# Designing a minibinder against the Pho radA intein

A protein surface that mixes nonpolar side chains, charges and exposed backbone poses a double problem: a binder must cover the nonpolar parts while compensating the polar groups for the water they lose. The site considered here, on the Pho radA intein from Pyrococcus horikoshii, is such a surface. Every structure and outcome below comes from computation rather than experiment.

Target sequence: AFARDTEVYYENDTVPHMESIEEMYSKYASMNGELPFDNGYAVPLDNVFVYTLDIASGEIKKTRASYIYREKVEKLIEIKLSSGYSLKVTPSHPVLLFRDGLQWVPAAEVKPGDVVVGVREEVLRRRIISKGELEFHEVSSVRIIDYNNWVYDLVIPETHNFIAPNGLVLHNAQ

Starting binder, 66 residues: MSSKLSSSSSRLVKAAASVYFRLGQGAGVDFEEAKEEFESYQSNLSPEEKEAAIELLKEMFEEAAQ

The two are predicted to dock like this:
Amino acid sequence: AFARDTEVYYENDTVPHMESIEEMYSKYASMNGELPFDNGYAVPLDNVFVYTLDIASGEIKKTRASYIYREKVEKLIEIKLSSGYSLKVTPSHPVLLFRDGLQWVPAAEVKPGDVVVGVREEVLRRRIISKGELEFHEVSSVRIIDYNNWVYDLVIPETHNFIAPNGLVLHNAQ
Amino acid sequence: MSSKLSSSSSRLVKAAASVYFRLGQGAGVDFEEAKEEFESYQSNLSPEEKEAAIELLKEMFEEAAQ
Repeated sequence: AFARDTEVYYENDTVPHMESIEEMYSKYASMNGELPFDNGYAVPLDNVFVYTLDIASGEIKKTRASYIYREKVEKLIEIKLSSGYSLKVTPSHPVLLFRDGLQWVPAAEVKPGDVVVGVREEVLRRRIISKGELEFHEVSSVRIIDYNNWVYDLVIPETHNFIAPNGLVLHNAQ
Repeated sequence: MSSKLSSSSSRLVKAAASVYFRLGQGAGVDFEEAKEEFESYQSNLSPEEKEAAIELLKEMFEEAAQ
């Protein structure tokens, strides 16, 4: 699950939105209500789509997001990339790395020097669907941070990942 | 490897070449098509890193053909 300030891109009935994942949660919770789920709350989504990476083919496509989820946690892992991007996630959250191949690796096991895989930032900003536009980011630092707040996730049933505005490929930790 | 890269650049080059090689093999394309995709659609690598990645990609396709 992601820190509350994590930027997301999604489309609802073909209308694009880009905002923090907390803002997205609050919007849909006010419209649809939230229900107890697992260790937190979930809100059903209707006609909400995200861009996703098909790991096997390298294709970027749209897929349905079915739920948005939140829970409270005390600590996060902050992963900083040499490219200037960062990711703040729960310790068990999978991160798309290249090591001996493309792998989903828990954030707590990520090390400086690991290579994070994403797509070019401009792909989402221009709304151009393509393939082969991968980016490779070296991890510069990893640390545990005190957080004591809500973390959020999207449920992507088909592919279990979505592409952030900065091009990072984000896993849904369900 | 024909040039000396930093440790950081070498890790990025290996990752880029390896990922594009595996995608290309999965799609059944040859080196020239994989190279064209690499050159046309990507990436945050420097010009020197891109050149090194193309050379490594070529070596990977050559070894796979043996």

The binder's first helix lies across target strand residues F98, L102, V115 and F136, with target E138 near one end and S57 and G58 near the other. Each mutant is compared with the working design, the best binder so far. Mutations always refer to the binder.

## 1. Y20I and R22L

Both positions lie in helix 1. Y20 packs against target G132, L134 and F136 and hydrogen-bonds to the backbone of the first two, while R22 has no steady contact. Following these mutations, the target is predicted to be bound far worse. No reliable complex emerges. Isoleucine lacks tyrosine's ring and hydroxyl, a plausible cause, though R22L may contribute.

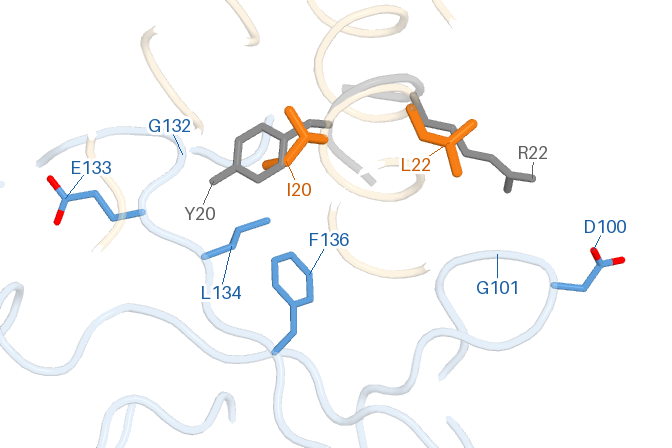
Y20I and R22L near target G132, L134 and F136, with old side chains gray, new ones orange and target residues blue. Only one of the repeated predictions is pictured each time, with dashes for its possible hydrogen bonds; the discussion ignores those that don't recur across predictions.

## 2. S18G, R22Q and Y41R

In helix 1, S18 rests on target F98 and R22 is unengaged; loop residue Y41 lies against target E133. The modeled complex suggests that these mutations tighten binding greatly, and the mutant becomes the working design. G18 only grazes F98, but Q22 and R41 hydrogen-bond to the backbone of target L102 and G58, respectively. Binder E37 also gains a salt bridge to target K131. These polar links probably outweigh a few contacts lost along helix 1.

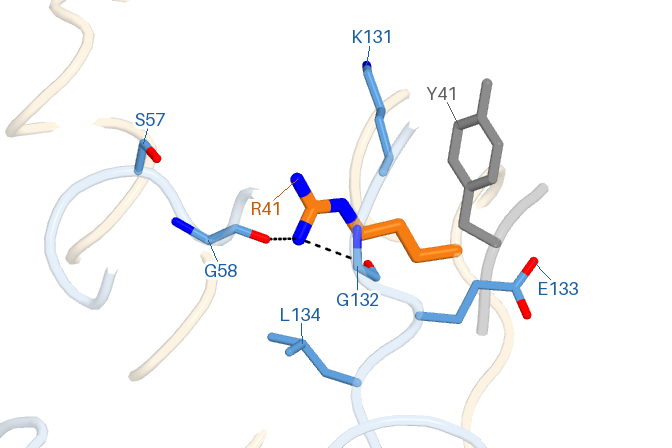
Y41R near target G58, G132 and E133.

## 3. G18S, E37Q and R41Y

Two mutations restore starting residues, removing G18 beside target F98 and R41 at target G58 and G132. The third neutralizes E37, the helix 2 partner of target K131. Predicted binding worsens sharply. Binder Y20 recovers backbone hydrogen bonds, but the salt bridge and the hydrogen bonds from binder positions 22 and 41 disappear. Keeping Q22 is apparently not enough by itself.

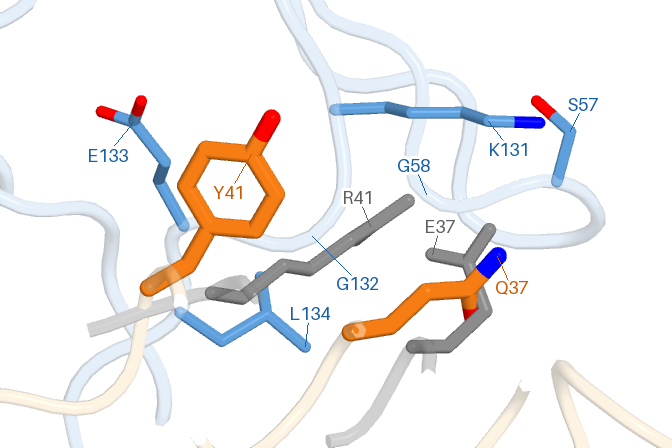
R41Y and E37Q near target G58, K131 and E133.

## 4. L23F, E37A and R41M

L23, in helix 1, touches target S57 and G58; E37 pairs with target K131, and R41 bonds to the target's G58 backbone. Should these mutations be adopted, the target is expected to be held more weakly. F23 extends to target A56 and L102, and M41 finds target F136, but A37 loses contact. The added packing seemingly cannot replace two polar links.

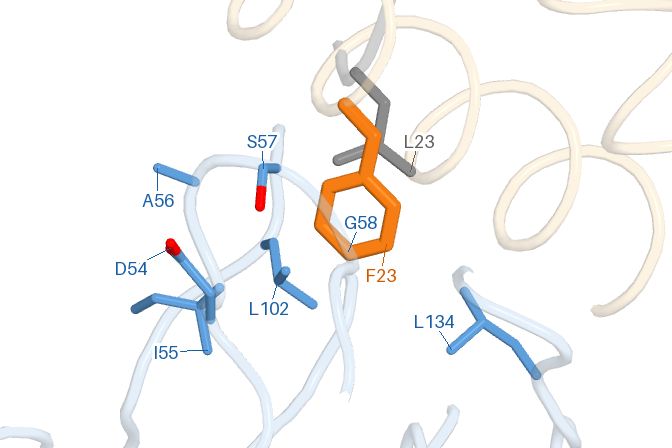
L23F near target A56, S57, G58 and L102.

## 5. R11S, Y20Q and N44D

R11, in helix 1, forms a salt bridge with target E138, and Y20 covers target L134 and F136. Loop residue N44 hydrogen-bonds to that phenylalanine's backbone. With these mutations engineered in, the target is predicted to find the binder a much looser partner. S11 hardly reaches the surface, and Q20 disengages. D44 pairs with target R120 but sits near the like charge of target E135. Any of the three could be costly.

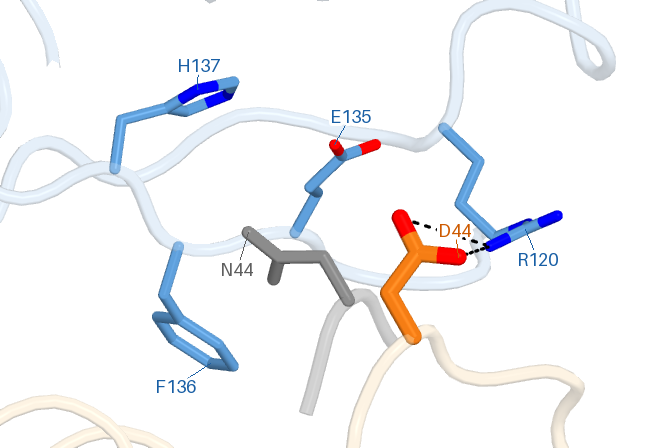
N44D near target R120, E135 and F136.

## 6. S8R, R11L and L12R

Early in helix 1, S8 hydrogen-bonds to target E138, R11 pairs with its charge, and L12 covers target V115 and F136. Applied to the working design, these mutations disfavor binding in the model. R8 rests against E138 without forming a salt bridge, L11 makes only glancing contact, and R12 loses V115. Charged and nonpolar side chains now appear mismatched with the surface beneath them.

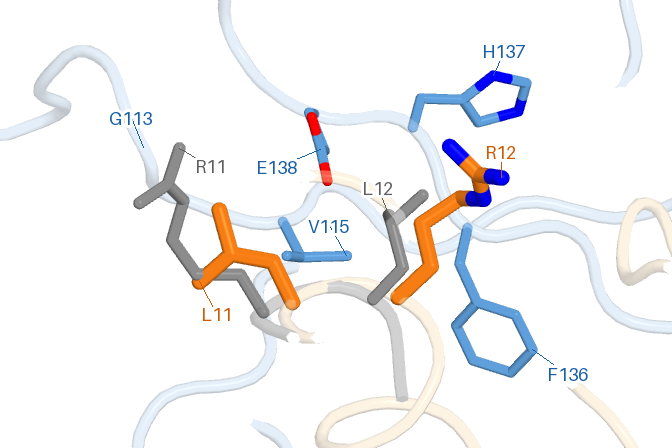
L12R and R11L near target V115, F136 and E138.

## 7. R11M, R41K and S43P

R11 contacts target G113 and E138. In the binder's loop, R41 meets target G58 and G132, and S43 touches target F136. Following these mutations, the target is expected to be bound far worse. K41 finds new hydrogen bonds and M11 still touches G113, but P43 makes little contact and the salt bridges to target E138 and K131 both vanish. Those losses may be responsible, as may proline's restriction of the loop.

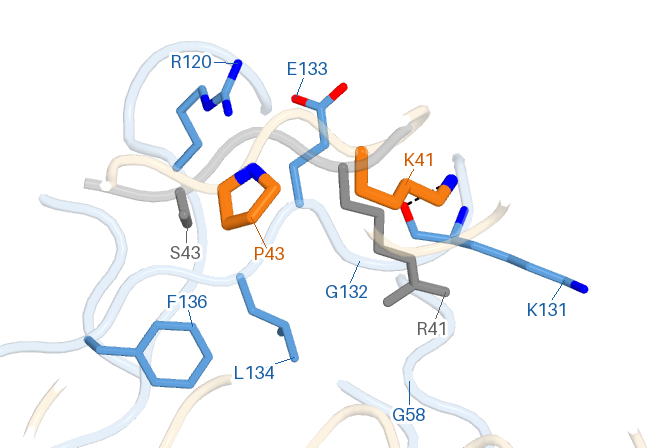
R41K and S43P near target R120, K131, G132 and F136.

## 8. L12G, E37V and S43L

L12 lies on target V115 and F136, E37 pairs with target K131, and S43 adjoins F136. The modeling suggests that this combination loosens binding severely, and it yields no dependable pose. Glycine removes a nonpolar contact and can destabilize a helix, while valine cannot form a salt bridge, but the effects cannot be separated.

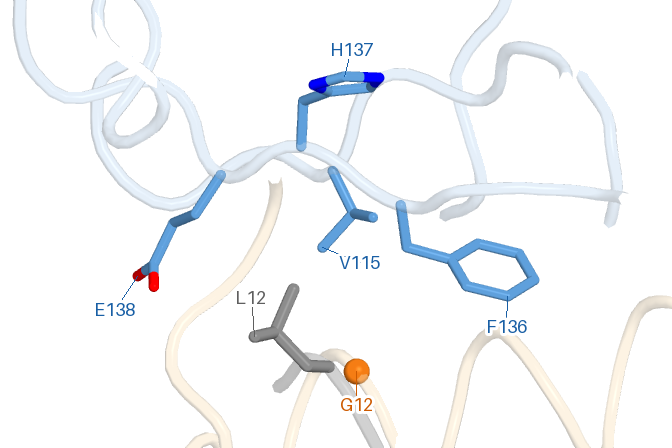
L12G near target V115 and F136.

## 9. R11E, G18R and S43F

R11 pairs with target E138, G18 skims target F98, and S43 touches target F136. Computed binding worsens drastically, with no trustworthy placement of the binder. A glutamate at position 11 would probably repel E138, and the two larger side chains may crowd the interface.

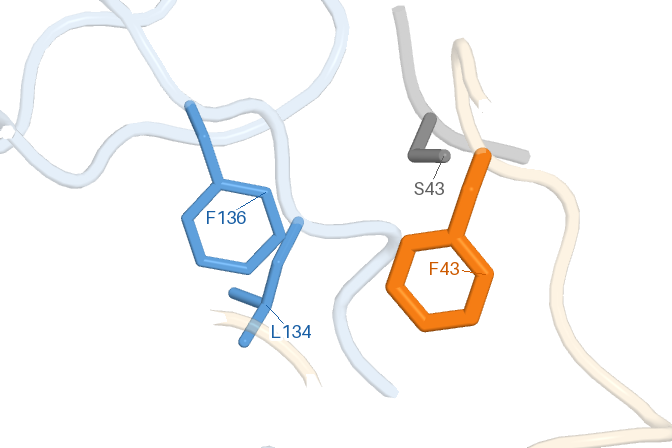
S43F near target L134 and F136.

## 10. L23F and G24A

L23 contacts target S57 and G58, whereas its neighbor G24 has no steady partner. Should these mutations be adopted, the target is predicted to be held about equally tightly, so the working design stays. F23 adds target A56, L102 and L134 to its contacts, and A24 adds none. More contact need not bring improvement. The result also suggests that the loss in mutant 4 arose at positions 37 or 41.

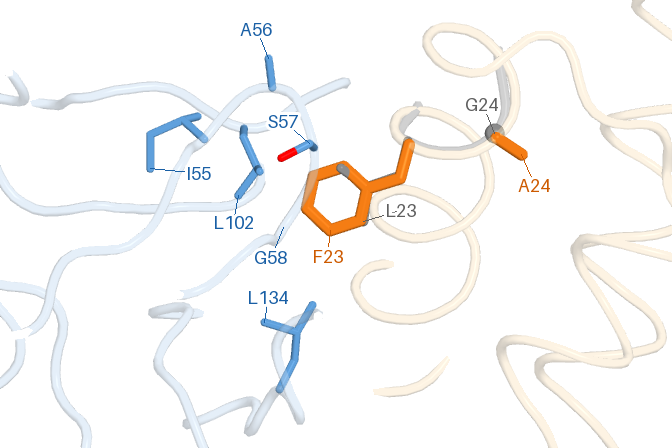
L23F and G24A near target A56, S57, G58 and L134.

## 11. L23F, A27D and E37F

L23 again starts against target S57 and G58. A27, late in helix 1, is unengaged, and E37 pairs with target K131. With these mutations, the target is expected to find the binder a tighter partner, and this mutant becomes the working design. D27 takes over the salt bridge to K131, while F37 packs against that lysine and target G132. F23 spreads out as before. Lysine offers both a charged tip and a hydrocarbon stem, so an acid and a ring together plausibly suit it.

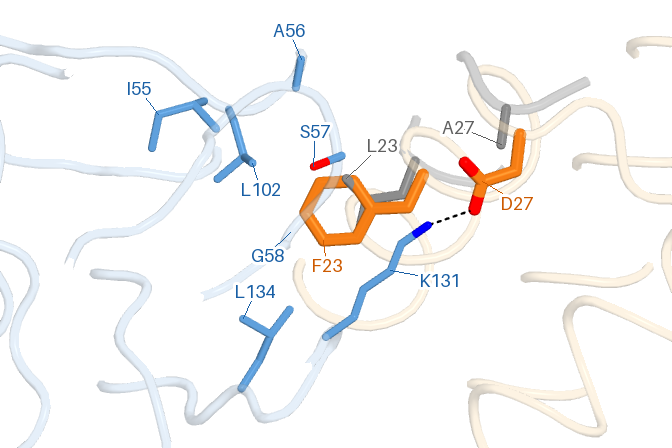
L23F and A27D near target A56, S57, K131 and L134.

## 12. Q22F and S43Y

Q22 hydrogen-bonds to the backbone of target L102, and S43 lightly brushes target L134 and F136. Applied to the working design, these mutations are predicted to disfavor binding strongly. No convincing complex forms. Phenylalanine cannot supply glutamine's hydrogen bond, and either ring may be too bulky.

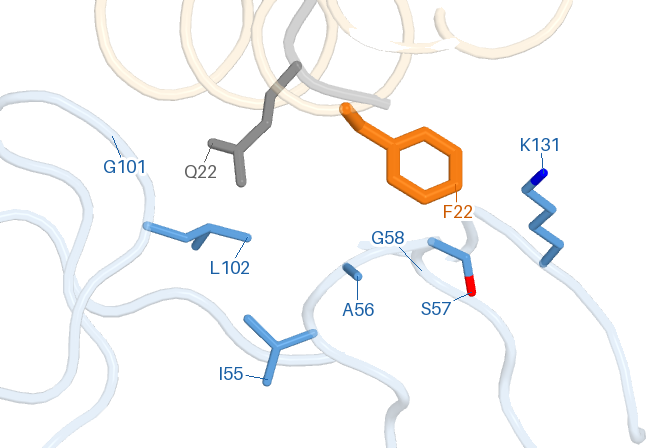
Q22F, laid onto the earlier design's pose, near target I55 and L102.

## 13. A16V and V19L

In the middle of helix 1, A16 sits on target F136, and V19 fits among target F98, L102, L134 and F136. Following these mutations, the target is predicted to be bound far worse. The pose becomes uncertain. Both changes are chemically conservative, but each adds volume where the fit is probably already snug.

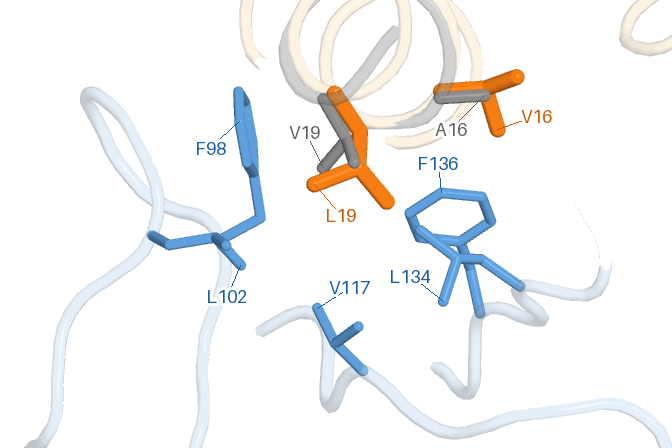
V19L and A16V near target F98, L102, L134 and F136.

## 14. A16V, Q22V and D27I

A16 touches target F136, Q22 bonds to the target's L102 backbone, and D27 pairs with target K131. The modeled complex suggests that these mutations loosen binding greatly. V16 retains F136, V22 grazes target A56 and I27 moves onto target S57, so both polar links are gone. Binder L12, V19 and Y20 each lose a packing contact, hinting that the helix sits less well.

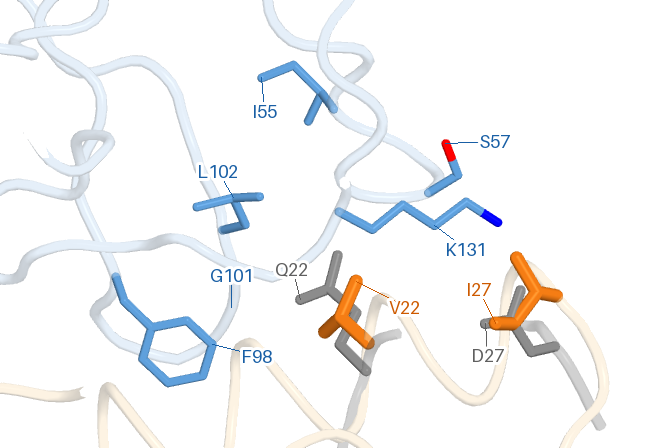
Q22V and D27I near target S57, L102 and K131.

## 15. Q22M and R41H

Q22 bonds to the backbone of target L102. R41 now bonds to that of target K131 and forms a salt bridge with target E133. Predicted binding worsens steeply, and no pose can be relied on. Methionine has glutamine's reach without its amide, while histidine is shorter than arginine and mostly uncharged, so all three links are probably at risk.

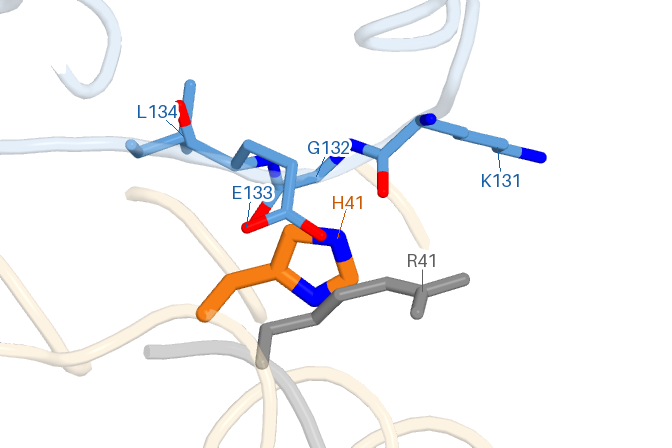
R41H, laid onto the earlier design's pose, near target K131 and E133.

## 16. L12F, F23M and L45Q

L12 covers target V115 and F136, F23 spans target A56 to G58, L102 and L134, and loop residue L45 just reaches F136. Should these mutations be adopted, the target is expected to be held much more weakly. The model settles on no credible arrangement. A ring at position 12 might not fit, but no contacts are available to assign a cause.

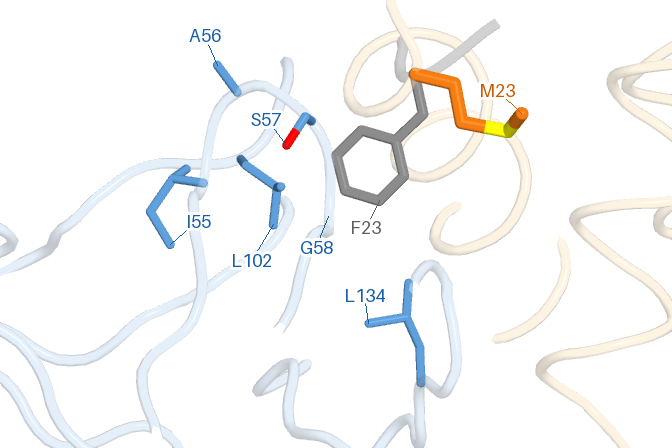
F23M, laid onto the earlier design's pose, near target A56, S57, L102 and L134.

## 17. K4S, D27A and K50L

D27 pairs with target K131, while K4, near the N-terminus, and K50, in helix 3, have no steady target contact. With these mutations, the target is predicted to find the binder a far looser partner. None of the new residues engages it, and binder R41 also loses its salt bridge to target E133. Removing D27 is the likeliest cause, although the lysines could matter indirectly.

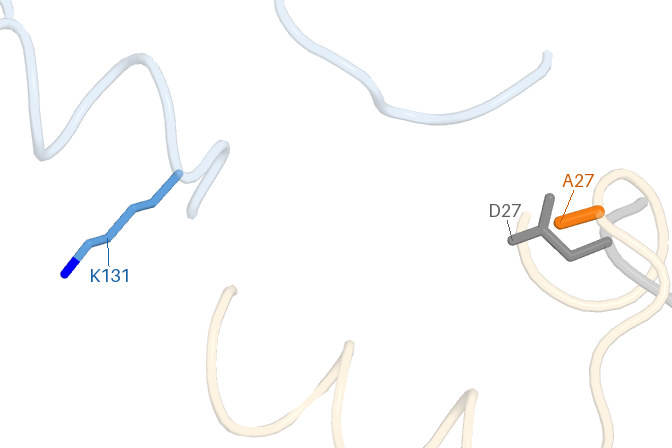
D27A near target K131.

## 18. V13A and G26E

Neither V13 nor G26, both in helix 1, steadily touches the target. Applied to the working design, these mutations favor binding in the model, and both are carried forward. E26 packs against target A56 and S57, while A13 remains out of contact. Binder Q22 gains a hydrogen bond to the target's I55 backbone, and binder L45 settles on target F136. Both new residues suit a helix better than their predecessors, which may help alongside the added contacts.

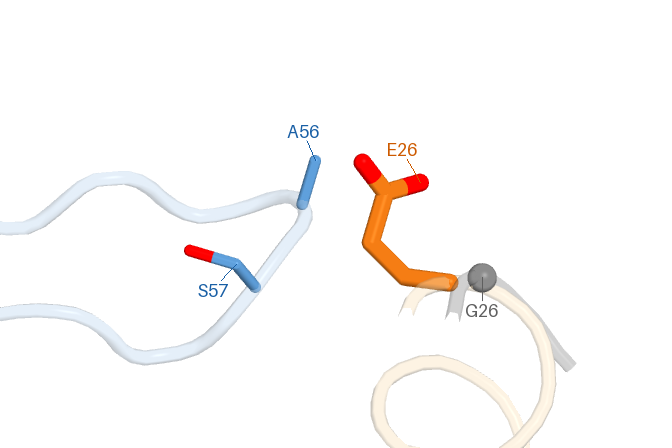
G26E near target A56 and S57.

## 19. G18F, Q22V and Q42R

G18 skims target F98, and Q22 bonds to the target's I55 backbone. Loop residue Q42 packs against target R120 and bonds through its own backbone to target E133. Following these mutations, the target is expected to be bound far worse. No reliable pose remains. Crowding at position 18, loss of the amide at 22 and repulsion between R42 and R120 are all possible causes.

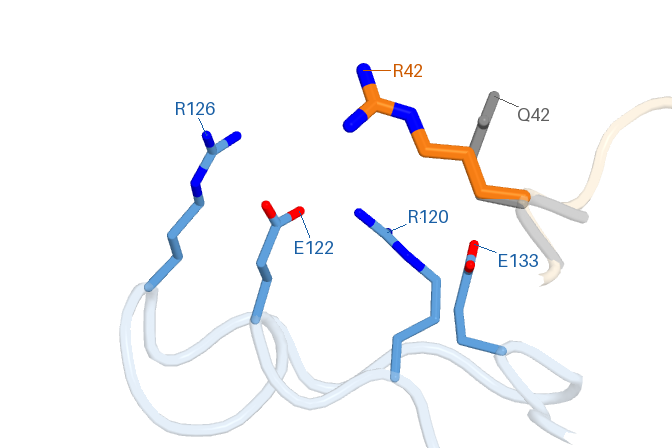
Q42R near target R120 and E133.

## What this target favors

The best design is mutant 18, carrying V13A, S18G, R22Q, L23F, G26E, A27D, E37F and Y41R. It is predicted to bind far better than the starting design, through a confidently modeled interface.

Final sequence: MSSKLSSSSSRLAKAAAGVYFQFGQEDGVDFEEAKEFFESRQSNLSPEEKEAAIELLKEMFEEAAQ

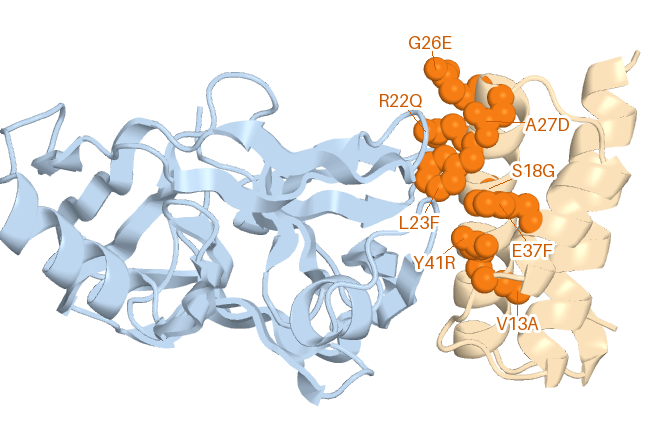
The final complex, with the target pale blue, the binder pale orange and side chains that differ from the start shown as orange spheres.

Because every mutant combines mutations, individual preferences are inferences. The predictions favor a closely fitted nonpolar core, with binder L12, A15, A16, V19 and Y20 covering target F98, L102, V115, L134 and F136. At binder position 23, leucine and phenylalanine both appear acceptable, and E26 extends the contact along target A56 and S57.

Around this core, the predictions favor well-placed polar partners. Binder S8 and R11 meet target E138, and D27 pairs with target K131, with F37 packed alongside. Binder R41 engages target E133 and the neighboring backbone, while the amides of Q22 and N44 bond to backbone at target I55 and F136, respectively.

The changes to avoid, by these predictions, are added bulk at binder positions 16, 18, 19 and 43, loss of the tyrosine at 20, nonpolar replacements at 22, and removal of a salt bridge without another residue to take it over.